The site on this DUF7793 domain-containing protein from Herpetosiphon posed a mixed chemical problem. Its largely helical surface placed charged arginines and polar groups beside aliphatic side chains, so a binder had to cover nonpolar area without leaving polar neighbors buried and unpaired.

Target sequence: MTMYSRQIDAQTRTAQFSYDPRGILWIISLPAAQESPADATENVAVMQRLLANRPNSAVILDMRALEAIDREARHIYTSGDTKFPTRALAIVVESATSRITGNLYMTISRGSGRPTRMFQTPADAEIWAVNQLN

Starting sequence of the 72-residue minibinder: SNMSAEEFARRLQKAIRENDADEILELYDFLKEASPEKLKEIKAKLQEAAREDWDPERINDTISAIKILLGE

A model of the two together, with the target as the first chain:
Amino acid sequence: MTMYSRQIDAQTRTAQFSYDPRGILWIISLPAAQESPADATENVAVMQRLLANRPNSAVILDMRALEAIDREARHIYTSGDTKFPTRALAIVVESATSRITGNLYMTISRGSGRPTRMFQTPADAEIWAVNQLN
Amino acid sequence: SNMSAEEFARRLQKAIRENDADEILELYDFLKEASPEKLKEIKAKLQEAAREDWDPERINDTISAIKILLGE
């Protein structure tokens, strides 16, 4: 088991962002997050900024604490998915709601040819994501 | 208001082929509101479609979402 967050590079109302030296962007839902369209817009802007000039990154999206996400917020995330040159997307889920949301994101993300996989723990997601970067 | 399982499968396969993220999102919204009976019908049609598809991975992703909605 390895650490998956040490330094917070940004925090929004709904999520915490950390970029580690291995080339992994960790995006972790804050406790009880309920995402509006404004939250999704903010989170996309942060992700774009952190991935700028980092074309060989993987993303770990840990949605375990996510409680709700508005329909338009989902639209904002899915309409911009192919604009990031990321090598892989790992999605960490727990509840039935987060698992269904994860399947949606996998279906869309895989359409761009990006390796995408769902996990129940951040440790397993980390192992897989590191392997995709090698 | 009450899309048939066959229509759902047709729309999903088209959306997958065209990488139409908006349509995929709309279909998932439909699944979240569908009755268990409708979900079972859709699952059966998608299982048929997956057997005939060149690359069924994204059809299988949606089958998995339906199984979660059904508590399977």

The binder faced the target mainly through its helices 2 and 4. Each mutant was compared with the parent sequence, meaning the best design at that point. All structures and outcomes described here were predicted by computation, and none was checked by experiment.

## Mutant 1: S64E

S64E performed on a par with the parent sequence in silico. Ser64, on binder helix 4, only grazed target Asn103, and the longer, charged glutamate did no more. Serine was retained.

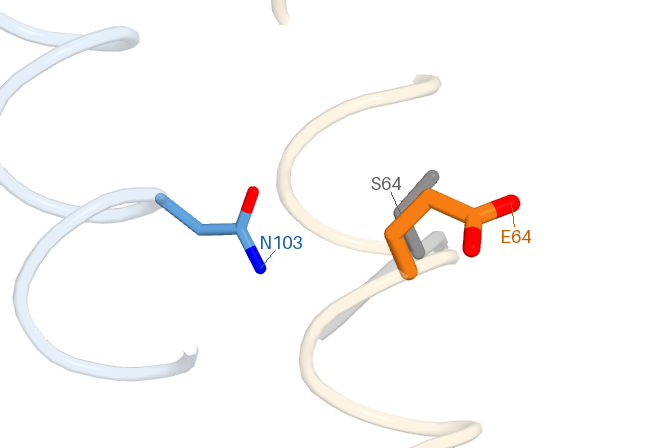
S64E beside target Asn103, with the old side chain in gray, the new one in orange and the target residue in blue. Each close-up shows one of several predicted models, with close polar atoms joined by dashes; the text counts only contacts that most of the models share.

## Mutant 2: Y28S

The Y28S mutant underperformed by a wide margin. Tyr28 on binder helix 2 had rested against target Asn103 and Leu104, whereas the serine mutant could not be placed reliably on the target. Removing the ring probably took away an important packing surface.

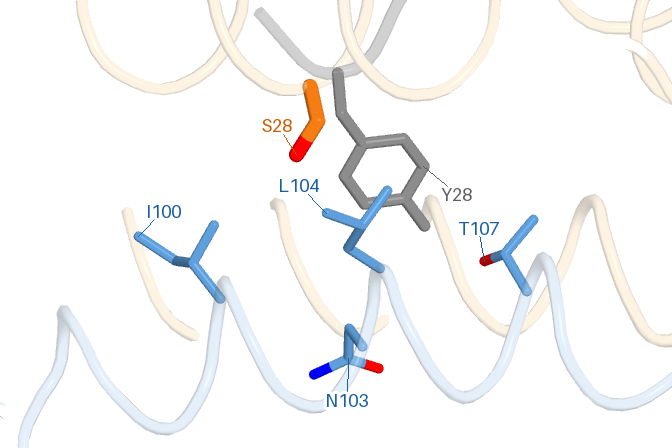
Y28S with target Ile100, Asn103, Leu104 and Thr107.

## Mutant 3: I68R

With I68R, the design greatly underperformed the parent sequence. Ile68 on binder helix 4 had covered target Ala96, Arg99 and Ile100, and no dependable complex emerged after the edit. Arginine plausibly suited neither the nonpolar patch nor the positive charge beside it.

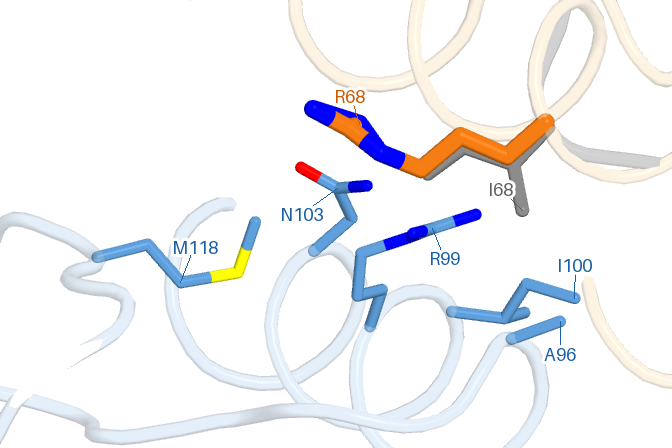
I68R laid onto the parent's pose, with target Ala96, Arg99, Ile100, Asn103 and Met118.

## Mutant 4: A21I

A21I underperformed in silico. Ala21 on binder helix 2 had touched target Ile108, and isoleucine reached target Thr78 as well, but binder Ile24 lost its own contact with Ile108. The branched side chain may have gained its extra reach by displacing a neighbor.

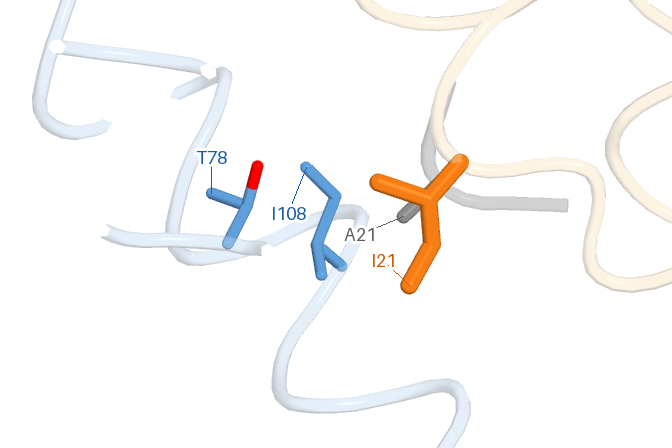
A21I with target Thr78 and Ile108.

## Mutant 5: R58F

R58F severely underperformed the parent sequence. Arg58 on binder helix 4 had lain along target Thr107, Arg110 and Gly111; with phenylalanine, the binder's position became uncertain. A rigid, nonpolar ring was presumably a poor substitute for a flexible chain with a polar tip.

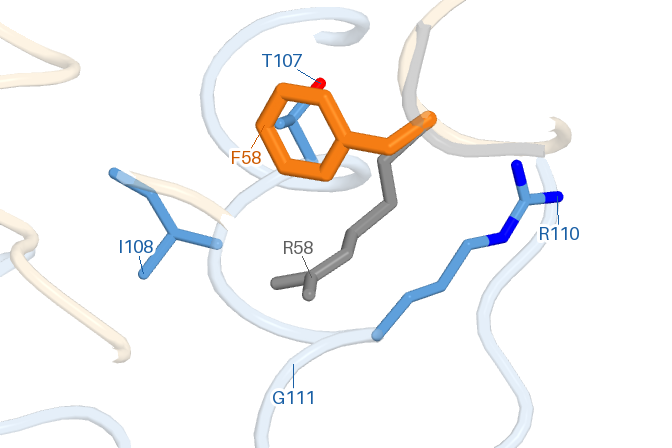
R58F superimposed on the parent's pose, with target Thr107, Ile108, Arg110 and Gly111.

## Mutant 6: E26P

The E26P edit produced a mutant that underperformed heavily. Binder Glu26 had formed a salt bridge with target Arg71, and the mutant had no well-defined docking arrangement. Proline removed the charge, but it also lacks a backbone amide hydrogen and may have disrupted helix 2.

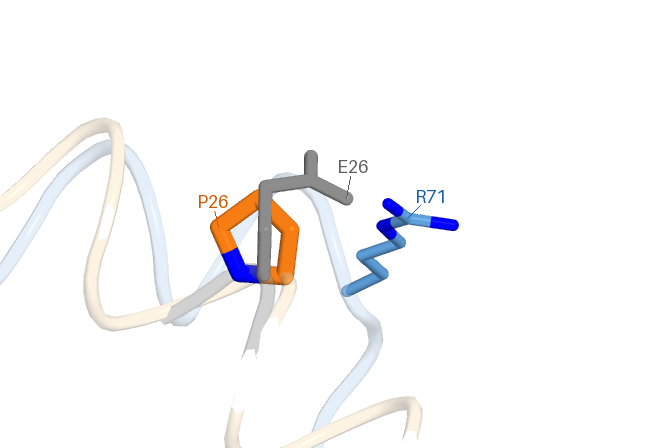
E26P laid onto the parent's pose, with target Arg71.

## Mutant 7: I68K

I68K also underperformed by a large margin. The packing of binder Ile68 against target Ala96, Arg99 and Ile100 again gave way to an unreliable model. Together, the lysine and arginine mutants suggested that this patch disfavored long, positively charged side chains.

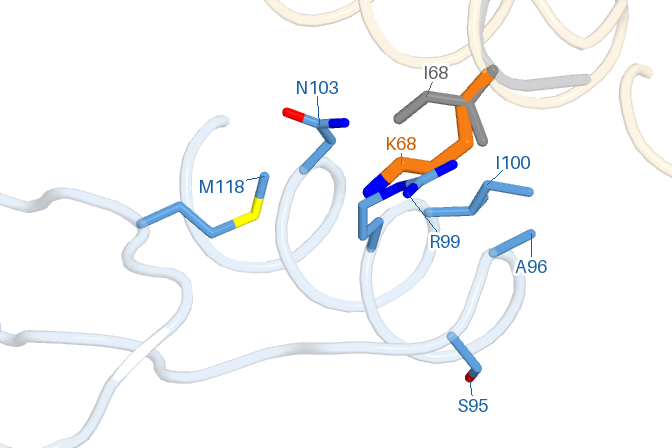
I68K overlaid on the parent's pose, with target Ser95, Ala96, Arg99, Ile100, Asn103 and Met118.

## Mutant 8: K32Y

K32Y outperformed the parent sequence in silico. Lys32 on binder helix 2 had held a positive charge near target Arg74, whereas tyrosine packed against both Arg74 and Ile100 of the target. Relief of repulsion and added packing probably both contributed, since an aromatic ring can lie against arginine as well as aliphatic carbon.

Elsewhere, binder Asp29 replaced Asp22 as the hydrogen-bond partner of target His75, and binder Arg58 lost contact with target Gly111. K32Y was carried forward into the parent sequence.

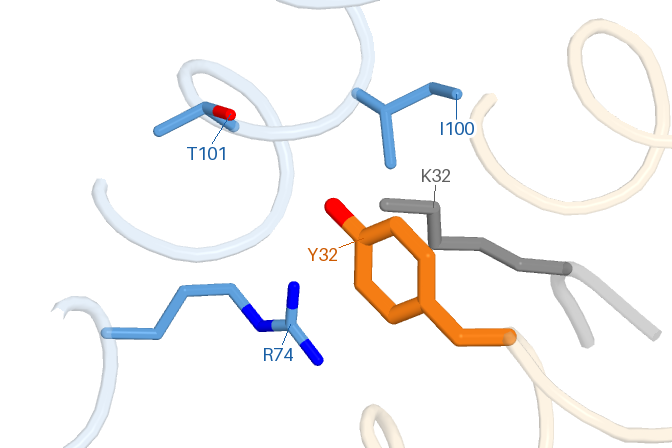
K32Y with target Arg74, Ile100 and Thr101.

## Mutant 9: R58K

Against the new parent sequence, R58K underperformed. Lysine preserved the packing of binder Arg58 on target Thr107 and Arg110, although Asn19 in a binder loop lost contact with target Gly111. That loss, or the absence of arginine's broad guanidinium group, may have accounted for the difference.

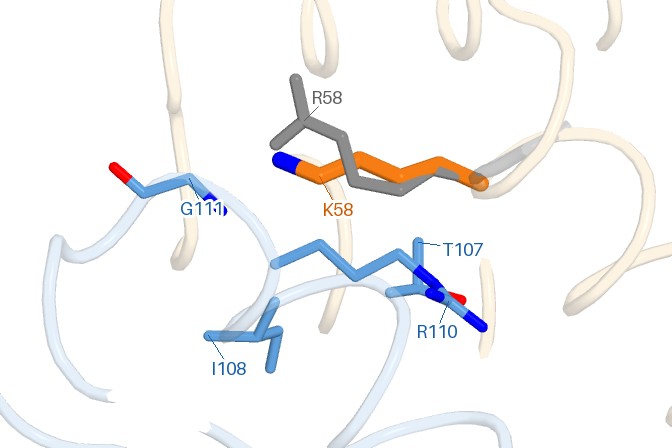
R58K with target Thr107, Ile108, Arg110 and Gly111.

## Mutant 10: E57D

E57D left performance essentially unchanged and was not adopted. Glu57 on binder helix 4 had both packed against target Arg110 and formed a salt bridge with it. The shorter aspartate kept only the packing, while binder Leu25 gained a contact with target Thr78. The bridge thus appeared either dispensable or readily compensated.

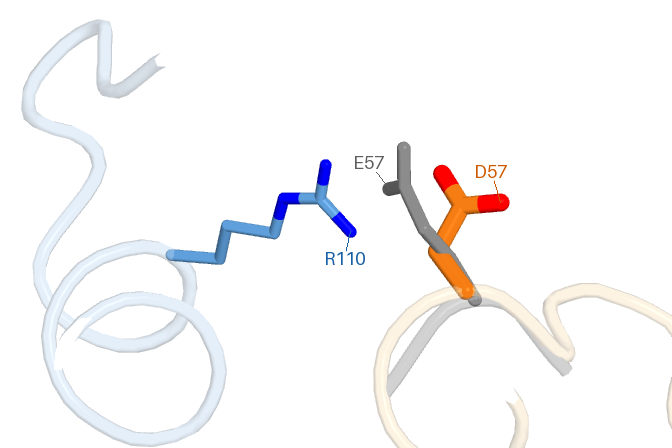
E57D with target Arg110.

## Mutant 11: E26K

The E26K mutant roughly matched the parent sequence and was not kept. In this parent, binder Glu26 only brushed target Arg71 and His75, and lysine made no persistent contact. Tolerance of a charge reversal suggested that the earlier proline had acted through the backbone, although the two edits were made in different parents.

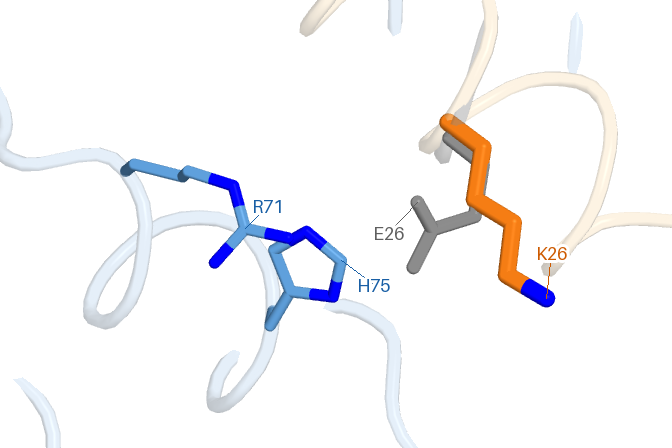
E26K with target Arg71 and His75.

## Mutant 12: Y32L

Y32L underperformed in silico. Where binder Tyr32 had packed against target Arg74 and Ile100, leucine scarcely reached either, and the hydrogen bond between binder Asp29 and target His75 disappeared. The benefit of tyrosine therefore seemed to involve more than removal of the lysine charge.

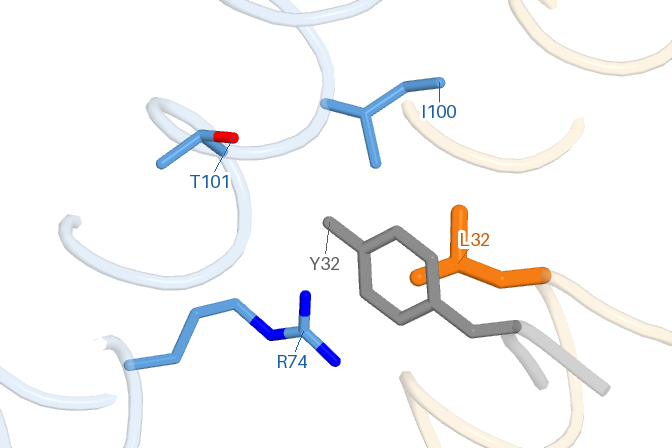
Y32L with target Arg74, Ile100 and Thr101.

## Mutant 13: Y28F

With Y28F, the design stayed level with the parent sequence. Phenylalanine gave up the hydrogen bond from binder Tyr28 to target Thr107 but packed against Asn103, Leu104 and Thr107, and binder Asp61 gained contact with target Met106. Read alongside Y28S, this implied that the ring mattered more than the hydroxyl. Tyrosine remained in place.

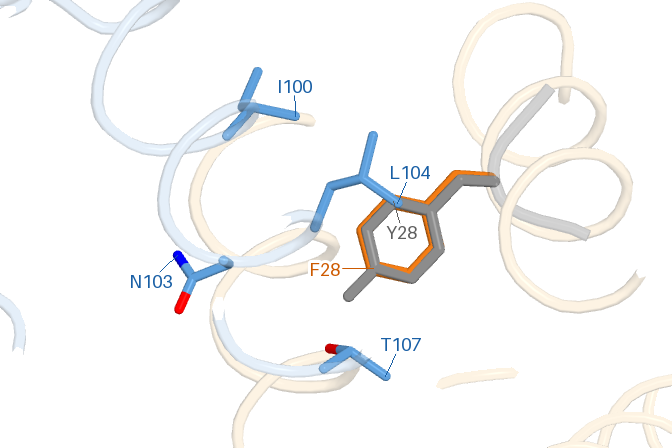
Y28F with target Ile100, Asn103, Leu104 and Thr107.

## Mutant 14: A65M

A65M underperformed sharply. Ala65 on binder helix 4 had sat against target Asn103, whereas methionine contacted target Ile100 instead. Binder Asp61 gained a hydrogen bond to target Thr107, but binder Asn19, Leu25 and Tyr28 lost their packing on target Gly111, Arg74 and Asn103, respectively. Such scattered losses suggested that the added bulk had shifted the whole binder.

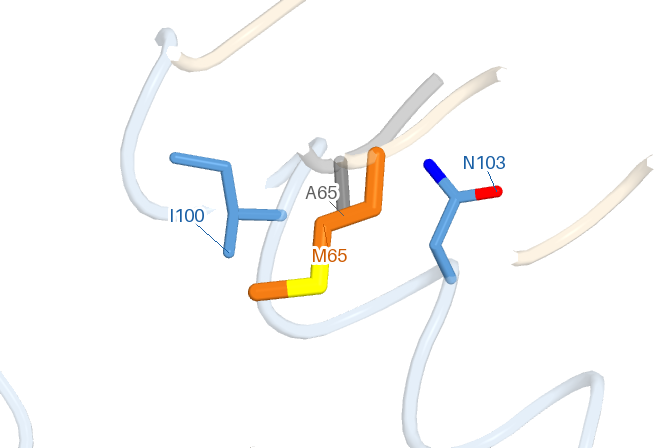
A65M with target Ile100 and Asn103.

## Mutant 15: D22S

D22S made no appreciable difference in silico and was not carried forward. Asp22 on binder helix 2 had only a marginal contact with target Thr78 in this parent, and serine had no stable partner, consistent with a peripheral position.

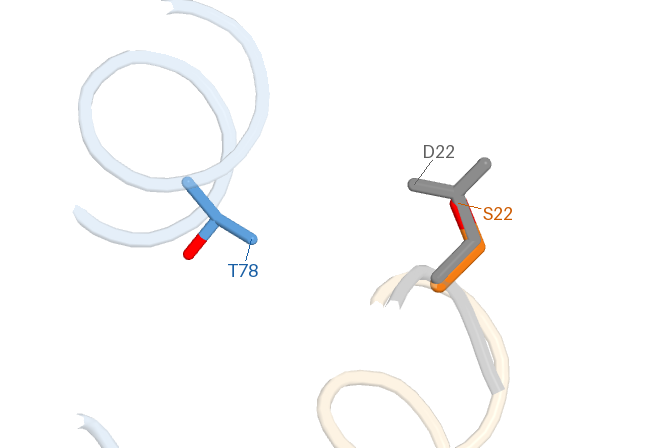
D22S with target Thr78.

## Mutant 16: A65D

The A65D mutant greatly underperformed the parent sequence. Binder Ala65 had fitted against target Asn103, but aspartate yielded no trustworthy placement of the binder. As with methionine, space was probably limiting, and burying a carboxylate may have added to the cost.

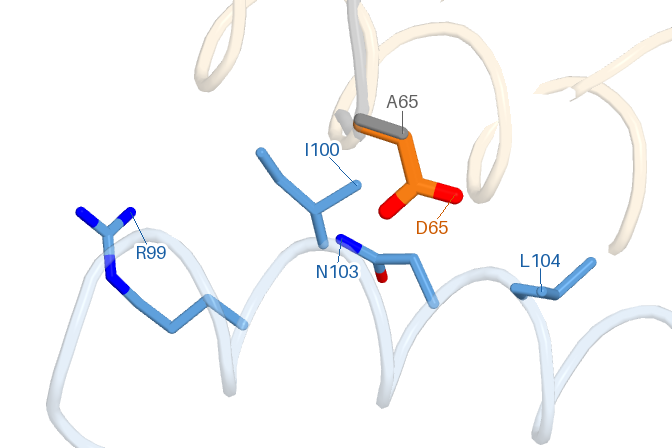
A65D laid onto the parent's pose, with target Arg99, Ile100, Asn103 and Leu104.

## Mutant 17: L25I

L25I underperformed the parent sequence. Leu25 on binder helix 2 had packed among target Arg74, His75 and Leu104. Isoleucine kept His75 but exchanged the others for target Thr78 and Ile108. Because the two side chains are isomers, the result pointed to shape, or to the lower helix propensity of isoleucine.

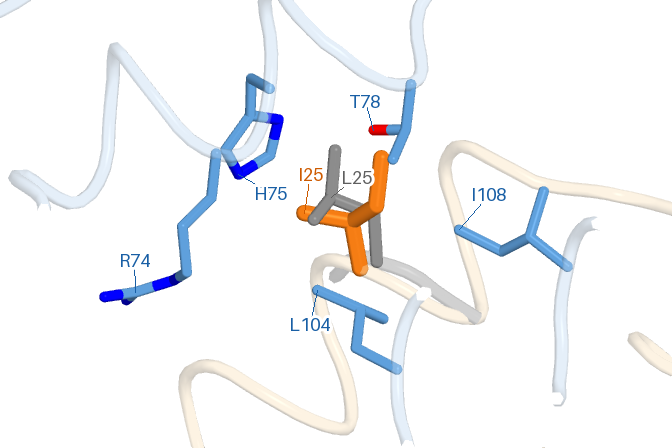
L25I with target Arg74, His75, Thr78, Leu104 and Ile108.

## Mutant 18: D61Y

D61Y outperformed the parent sequence by a wide margin. Asp61 on binder helix 4 had formed a salt bridge with target Arg110. Tyrosine instead lay against target Asn103, Met106 and the strand residue Met118, while binder Glu57 lost its packing on Arg110 but kept its salt bridge. Flexible methionine side chains pack well against aromatic rings, and covering them probably outweighed the lost charge pair. The edit joined K32Y in the parent sequence.

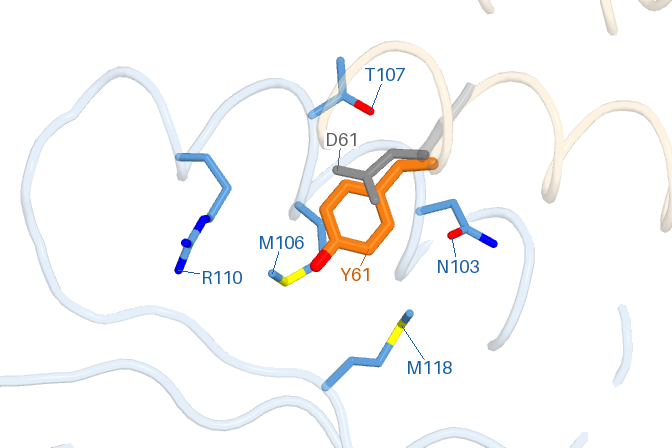
D61Y with target Asn103, Met106, Thr107, Arg110 and Met118.

## Mutant 19: L25N

With L25N, the design underperformed severely. Binder Leu25 had contacted target Arg74, His75, Thr78 and Leu104 in this parent, and the asparagine mutant could not be docked with confidence. A shorter, polar amide was likely unable to replace that nonpolar packing.

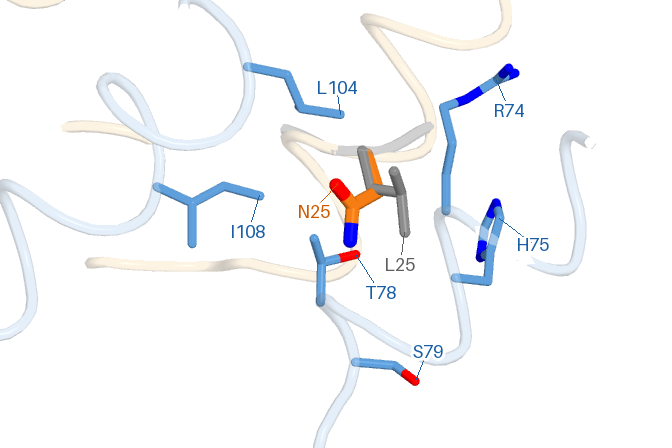
L25N overlaid on the parent's pose, with target Arg74, His75, Thr78, Ser79, Leu104 and Ile108.

## Final design and preferences of the site

The best design overall was K32Y+D61Y, which far outperformed the starting sequence in silico and had a confidently predicted interface.

Final sequence: SNMSAEEFARRLQKAIRENDADEILELYDFLYEASPEKLKEIKAKLQEAAREDWDPERINYTISAIKILLGE

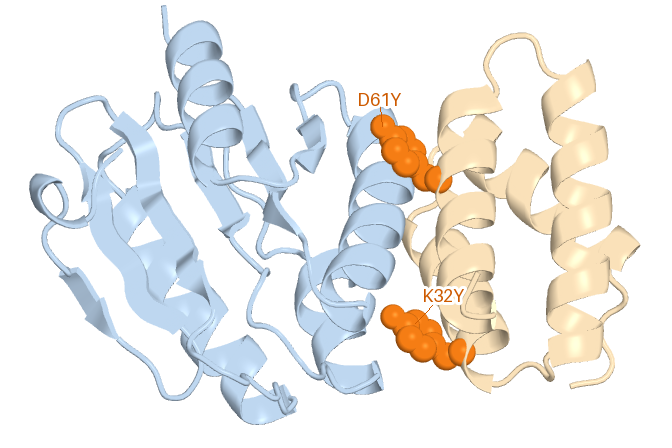
The final complex, with the target in pale blue, the binder in pale orange and the K32Y+D61Y side chains as orange spheres.

On binder helix 2, the predictions favored leucine at position 25, against target Arg74, His75, Thr78 and Leu104; an aromatic ring at 28, over target Asn103 and Leu104; and tyrosine at 32, against target Arg74 and Ile100. On helix 4, they favored arginine at 58, along target Thr107 and Arg110; tyrosine at 61, reaching target Met106 and Met118; and isoleucine at 68, on target Ala96, Arg99 and Ile100. Binder Asp29 paired with target Arg71 and Arg74 but was never edited, so its contribution remained unknown. Binder positions 22, 26, 57 and 64 each tolerated a polar or charged replacement.

The predictions disfavored enlarging binder Ala21 or Ala65, placing proline within helix 2, making position 25 polar, and putting positive charge at 32 or 68, near target arginines. Overall, they favored well-fitted aromatic and aliphatic side chains, with small residues kept where the binder helices appeared to lie close to the target.